# Designing a minibinder around an epimerase's N-terminal phenylalanine

A phenylalanine offers its greasy ring from a strand near the N terminus of bacterial dTDP-4-dehydrorhamnose 3,5-epimerase. Two methionines and a leucine precede it, forming a hydrophobic stretch that our 87-residue helical minibinder is modelled to grip.

Target sequence: MMLPFVTPLKRIPTPKGDVLHGIKATDSGFEGFGEAYFTHIHHQETKGWKRHNRMTLNLICPYGKIKVTVRDEKNIVLEALLSPDQAETYQRLTVPPGYFVAFTGLAKGDSLLLNVASIMHDKNEADTVPLNYFDP

Starting binder: QSAYDRLLRMQQEVLRLMQKLQRVQLKLDSPGGTKKDRKEFKKLIKQYKKALKKLKKAVKKHGNFASKRQIRILEKVLAKAEKKLKQ

Structure prediction before any mutation:
Amino acid sequence: MMLPFVTPLKRIPTPKGDVLHGIKATDSGFEGFGEAYFTHIHHQETKGWKRHNRMTLNLICPYGKIKVTVRDEKNIVLEALLSPDQAETYQRLTVPPGYFVAFTGLAKGDSLLLNVASIMHDKNEADTVPLNYFDP
Amino acid sequence: QSAYDRLLRMQQEVLRLMQKLQRVQLKLDSPGGTKKDRKEFKKLIKQYKKALKKLKKAVKKHGNFASKRQIRILEKVLAKAEKKLKQ
Repeated sequence: MMLPFVTPLKRIPTPKGDVLHGIKATDSGFEGFGEAYFTHIHHQETKGWKRHNRMTLNLICPYGKIKVTVRDEKNIVLEALLSPDQAETYQRLTVPPGYFVAFTGLAKGDSLLLNVASIMHDKNEADTVPLNYFDP
Repeated sequence: QSAYDRLLRMQQEVLRLMQKLQRVQLKLDSPGGTKKDRKEFKKLIKQYKKALKKLKKAVKKHGNFASKRQIRILEKVLAKAEKKLKQ
């Protein structure tokens, strides 16, 4: 089984504003381009669970702070903090097909999550279940 | 079940080492990279390579197609790091 993983990203200071690197065509975890979209999340809100069965996700937080939880039906496989505000959290999360994903806004205001997806949106390849689905 | 749990832990350990390796590599790509950072980079390459060899053996025995694809990704990361060390 292929596991999700994080890749550290460059944030380059410049006098007029920082350059935040995202993703390159040659990066590990890039499986081609289908679409890119941003999702907002409010303070302390959680969205999920969603499983993509064909799409590879490449997730970046360019603003705010987000906790992403990745799991299968039995176990949490990875939890990652995504934020541009610290070197340790400015990172891209790659999620292979087949995992359930939820994310929580940790910033005082809104946070943004960018998905650079390997395929275009297709309802037939994704599953959605309630947030309490994995509760005992 | 126990064999899958061991494989999972081995994959997670290699990914943990990969993350550490890539963080030091970013430091070396910046003006602030030091001789101490380069020594740490060399140490992490050795640790990562050893862990990856163990994982490859385990995946060959018990792995599926998705595990073999991840091995290819992990090998590309090693190759890039070794090329950087030579610079």

Binder helix 1 follows the target from M1 to K10, while helix 3 meets target M1, M2, L3 and F5. All structures and binding outcomes here are predictions, with no measurements behind them.

Each design is compared with the parent, the best sequence so far. Residues belong to the binder unless labelled as the target's.

## R23L + I73N

R23L + I73N is predicted to weaken binding sharply. Position 23 still rests against target P8, but N73 gives up isoleucine's contacts with target M2 and F5, instead touching target S28 and hydrogen bonding to target E31. N64 and S67 also lose their bonds to the target's M1 backbone. The new polar contact may be poor payment for lost hydrophobic cover.

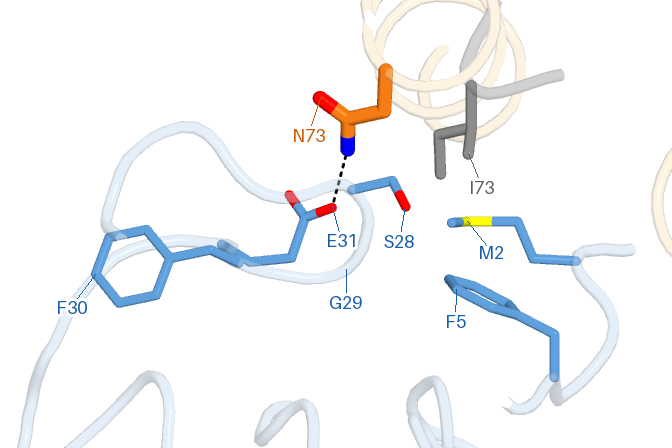
I73N near target M2, F5, S28 and E31, with the old side chain gray, the new one orange and target residues blue. In every panel, a dashed line is a polar contact in that particular model; the discussion ignores those that don't recur across predictions.

## L26W + N64W

With L26W + N64W, predicted binding is greatly reduced. The parent's L26 lies along target P8, L9 and K10, and N64 hydrogen bonds to the target's M1 backbone. The variant cannot be placed reliably, so either bulky ring could be responsible.

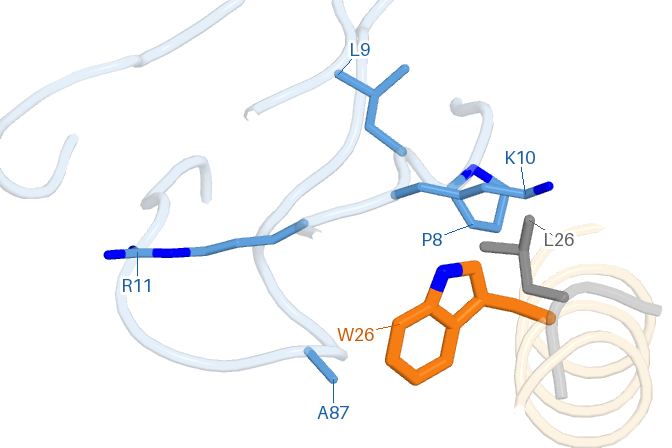
L26W beside target P8, L9 and K10.

## L26Y + A66I

L26Y + A66I is predicted to be very harmful, and its position on the target is uncertain. A large aromatic may fit poorly at 26, though isoleucine could equally crowd target M1 and M2, where the small A66 sits.

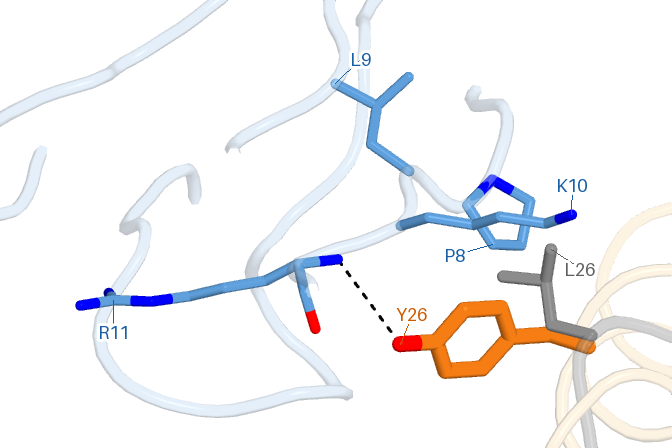
L26Y with target P8, L9, K10 and R11.

## R23L + S67A

The modelled interface improves with R23L + S67A. Leucine keeps the contact with target P8, a plausible match for proline's nonpolar ring. A67 trades a backbone hydrogen bond for a simple contact with target M1, and Q12 gains a bond to the target's V77 backbone.

This becomes the parent. Since R23L is tolerated here, I73N looks the likelier cause of the first design's decline.

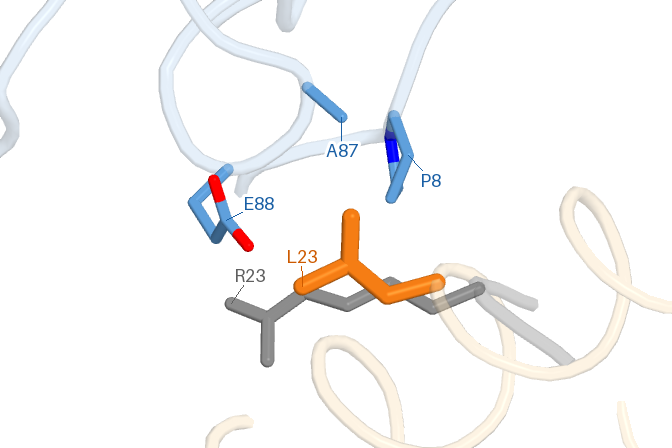
R23L near target P8, A87 and E88.

## Y4W + L8A

Y4W + L8A is predicted to weaken binding severely, leaving no dependable binding geometry. In the parent, Y4 touches target M1 and hydrogen bonds to target D72, while L8 covers target L3. Tryptophan lacks the hydroxyl and alanine has little reach, so both could contribute.

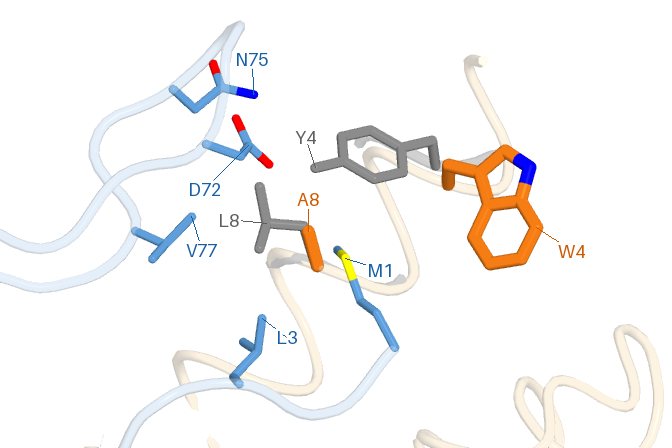
Y4W + L8A overlaid on the parent's pose, near target M1, L3 and D72.

## I73M

I73M alone is predicted to strengthen binding, and it is carried forward. Methionine keeps isoleucine's contact with target F5 and extends to target S28. Its longer, flexible chain probably fills this spot better while remaining nonpolar against the ring.

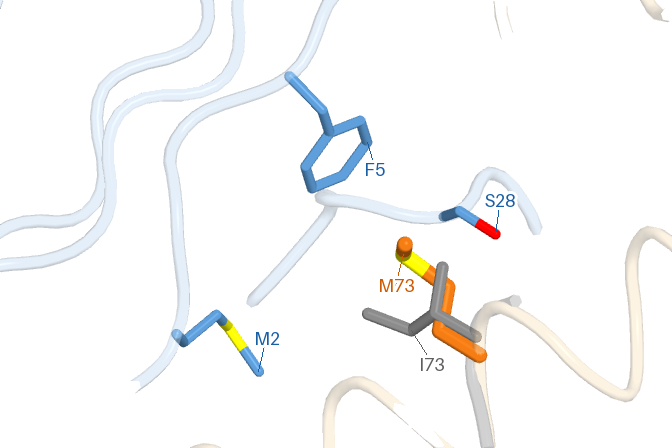
I73M with target M2, F5 and S28.

## L8I + R69K

Predicted binding is improved by L8I + R69K, which makes the next parent. Position 8 still touches target M1 and L3, and position 69 still lies against target M2 and forms a salt bridge with target E31. These unchanged partners do not explain the gain.

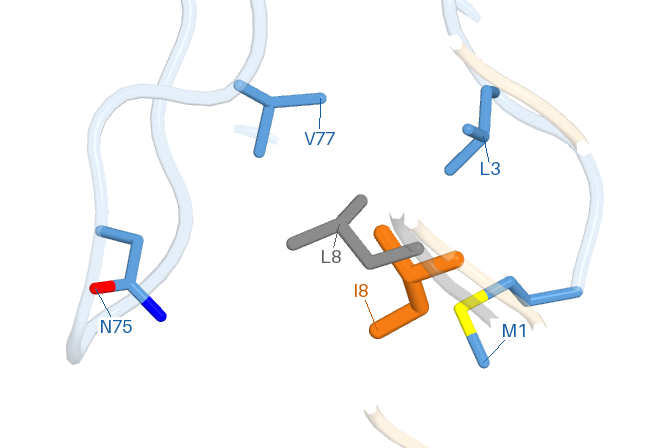
L8I beside target M1 and L3.

## Q1M + L15H

The modelled interface deteriorates badly with Q1M + L15H. Position 1 goes from grazing target K74 to making no lasting contact. H15 still meets target L3 and F5, but K69 slips off target M2 and Q70 loses its side-on contact with target L3. A polar ring probably suits this oily patch less well than leucine.

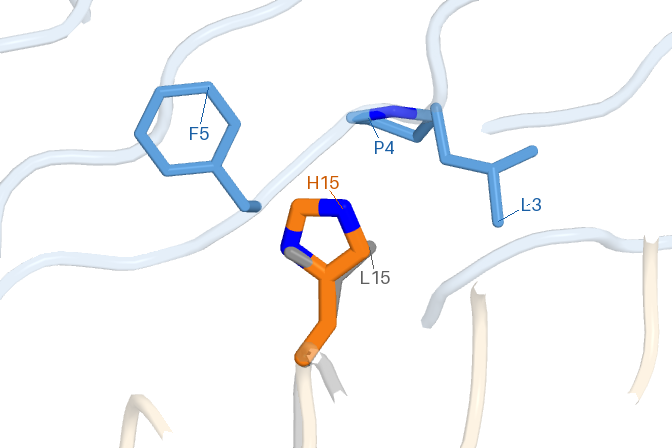
L15H against target L3, P4 and F5.

## L15T + K69N

L15T + K69N is predicted to be highly harmful, and the binder finds no trustworthy placement. Threonine offers target L3 and F5 less hydrophobic surface, while neutral asparagine cannot keep the salt bridge to target E31. Either loss might matter.

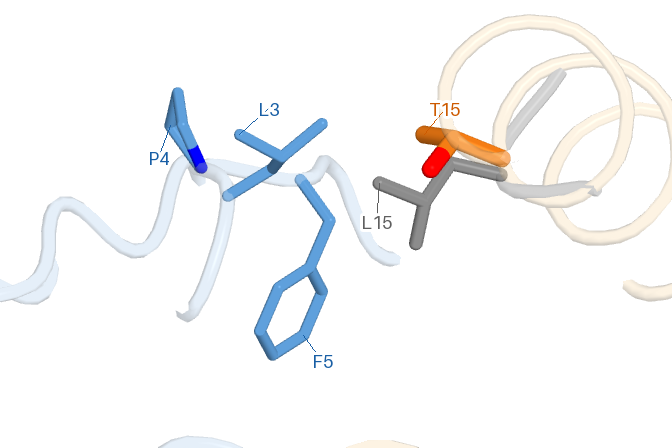
L15T overlaid on the parent's pose, with target L3, P4 and F5.

## I8M + D29V

I8M + D29V leaves predicted binding essentially unchanged. M8 holds target L3 but lets go of target M1, and V29 drops a faint contact with target K10. Neither contact seems critical here, and the parent stays.

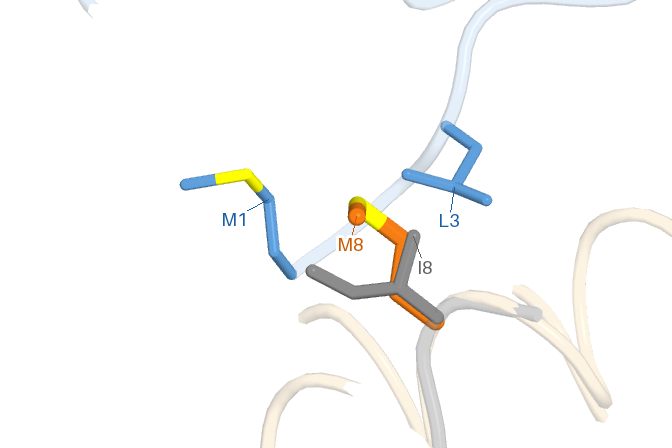
I8M near target M1 and L3.

## Q70I + M73W

Q70I + M73W is predicted to weaken binding substantially. W73 adds contacts with target M2, G29 and E31, plus hydrogen bonds to target S28 and E31. However, I70 retains only target M2, losing glutamine's hold on target L3 and its backbone.

Along helix 1, some contacts appear, but the bonds from Q12 to target V77 and from Q19 to target Q91 vanish. The lost Q70 bond or a wedging tryptophan could outweigh the additions.

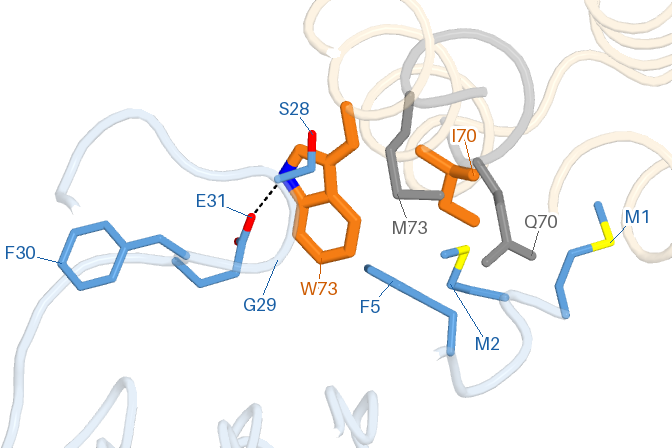
Q70I + M73W among target M2, F5, S28 and E31.

## Y4L + Q19F

Predicted binding falls steeply with Y4L + Q19F, and no reliable complex emerges. Leucine removes the ring beside target M1. Phenylalanine replaces a glutamine that touches target V6 and hydrogen bonds to target Q91, a bond the new side chain cannot make.

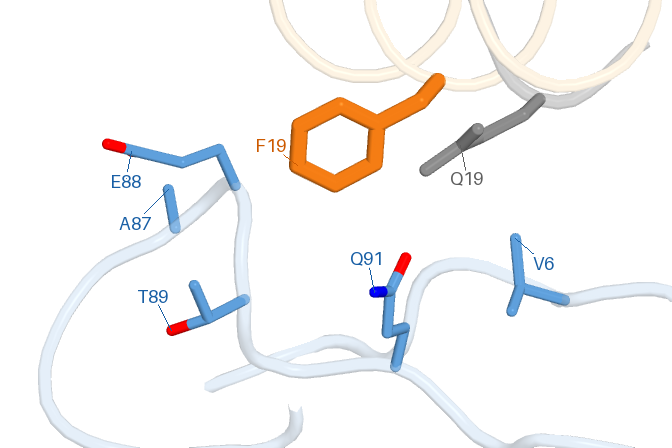
Q19F near target V6, A87 and Q91.

## I8L

Reverting with I8L is predicted to be harmless but no help, so I8 remains. Leucine keeps target L3, while its contact with target M1 and that of K69 with target M2 disappear. This hints that the earlier gain from L8I + R69K owes more to the lysine.

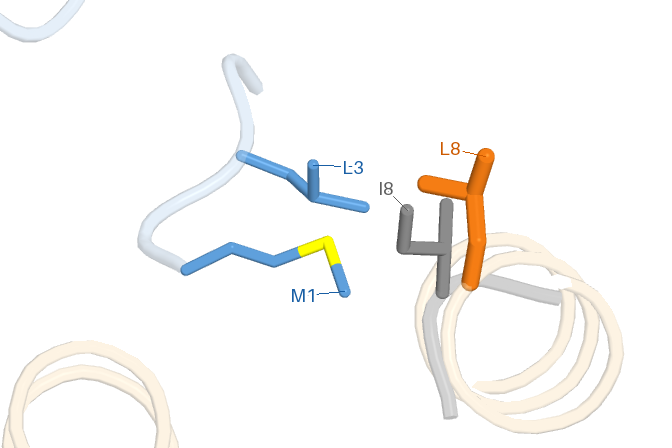
I8L with target M1 and L3.

## M18Q + L26M

The modelled interface holds about level with M18Q + L26M, and the parent is retained. Q18 exchanges contact with target F5 for a hydrogen bond to the target's V6 backbone, perhaps an even trade. M26 covers target P8, L9 and K10 as leucine does.

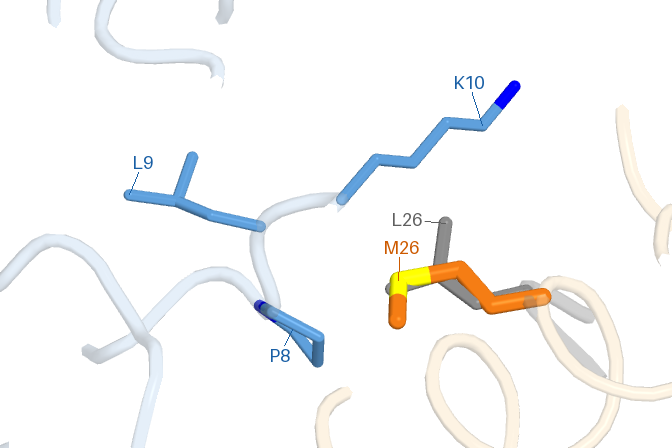
L26M along target P8, L9 and K10.

## L15V + Q22N

L15V + Q22N is predicted to do considerable harm. V15 reaches target L3 but no longer F5, while N22 still touches target P8. Q12 and Q19 lose their hydrogen bonds, and L26 leaves target L9. Valine is nonpolar, so reach may matter at 15 as well as greasiness, though Q22N could share the blame.

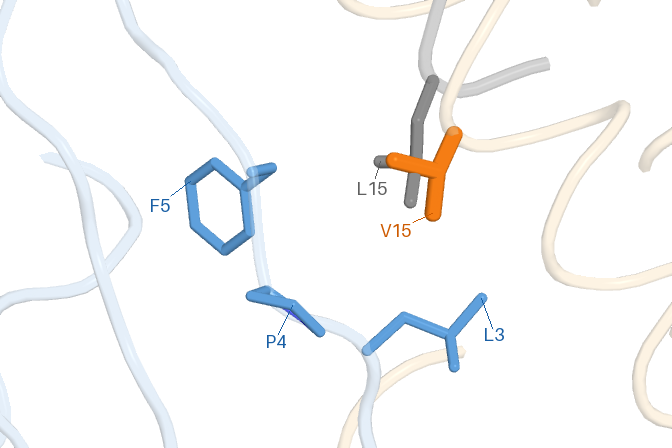
L15V beside target L3, P4 and F5.

## Y4L + A67W

With Y4L + A67W, predicted binding is much reduced and the binder's placement becomes unclear. A67 only brushes target M1 and M2, but that need not mean there is room for tryptophan. Losing the Y4 ring from target M1 is another possible cause.

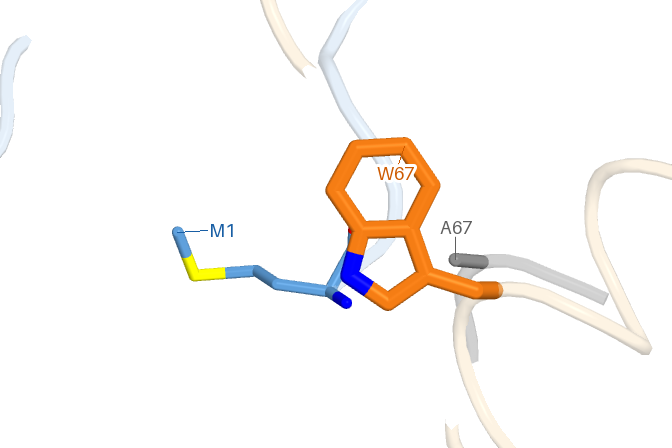
A67W next to target M1.

## L26N + Y48F

L26N + Y48F is predicted to be helpful and becomes the parent. N26 withdraws from target P8 and L9, keeping only K10. Meanwhile, Q19 gains target P8, and D29 forms a salt bridge with target K10. A smaller, polar residue may let that charge pair settle. Position 48, on helix 2, makes no persistent target contact before or after, but an indirect effect remains possible.

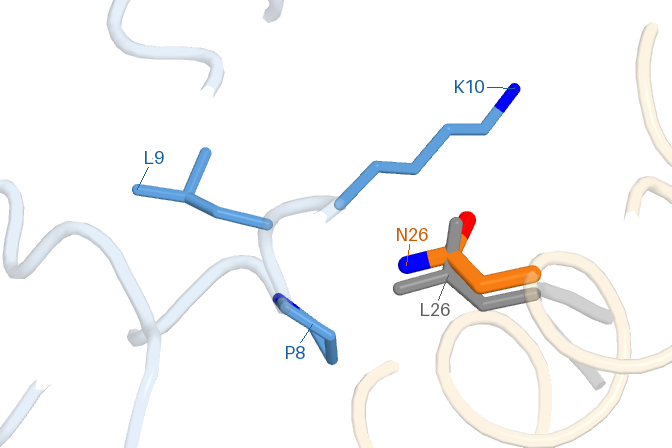
L26N with target P8, L9 and K10.

## Y4L + M18Y

Y4L + M18Y is predicted to weaken binding. Y18 keeps target F5, adds target S28 and hydrogen bonds to target T7. Yet L4 loses target M1, and L23 loses target A87. Every design replacing Y4 has fared worse, suggesting that its ring matters, although none changes it alone.

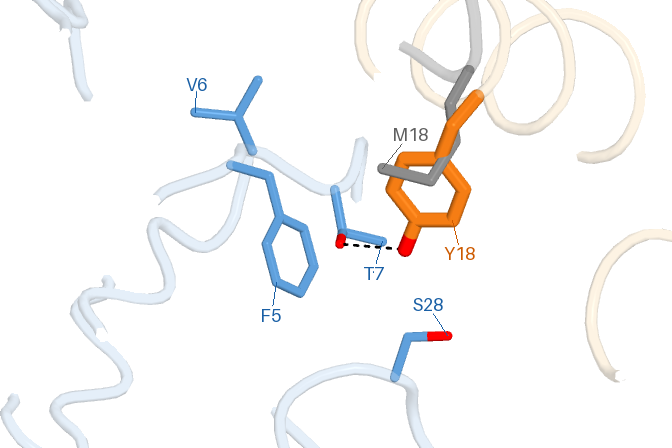
M18Y among target F5, V6, T7 and S28.

## K43R

Predicted binding is about the same with K43R, so the parent stands. Neither side chain maintains contact with the target from this helix 2 position, and the positive charge is conserved.

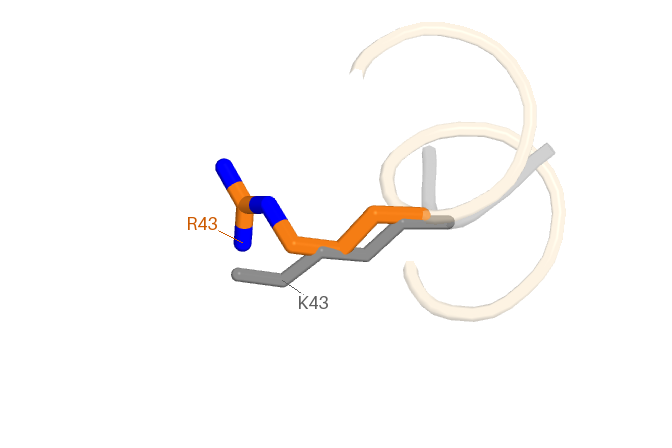
K43R, with no target residue close enough to draw.

## What this target wants

The best design carries L8I + R23L + L26N + Y48F + S67A + R69K + I73M. Its modelled interface is confident, and its predicted binding is far better than the starting binder's.

Final binder: QSAYDRLIRMQQEVLRLMQKLQLVQNKLDSPGGTKKDRKEFKKLIKQFKKALKKLKKAVKKHGNFAAKKQIRMLEKVLAKAEKKLKQ

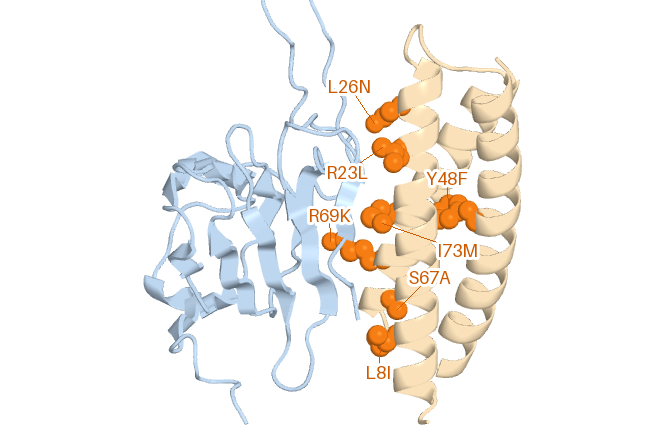
The final complex, with the target pale blue, the binder pale orange and side chains that differ from the start as orange spheres.

The predictions favor hydrophobic cover for the target's N-terminal stretch: tyrosine at 4 against target M1, leucine at 15 across target L3 and F5, and methionine at 73 on target F5. Only I73M shows a predicted gain in isolation. Position 8 accepts isoleucine, leucine or methionine, and leucine at 23 suits target P8.

Around that core, the favored design uses polar side chains with specific partners. Q11 and N64 bond to the target's M1 backbone, Q70 to its L3 backbone, and Q19 to target Q91. K69 pairs with target E31, and D29 with target K10, beside a compact N26.

The predictions argue against shorter or polar residues at 15, asparagine at 73, replacing Y4, and large aromatics at 19, 26, 64, 67 or 73. These warnings come from paired substitutions, so individual blame is uncertain. Extra contacts alone are a poor guide, since designs that add them while shedding established ones can lose predicted affinity.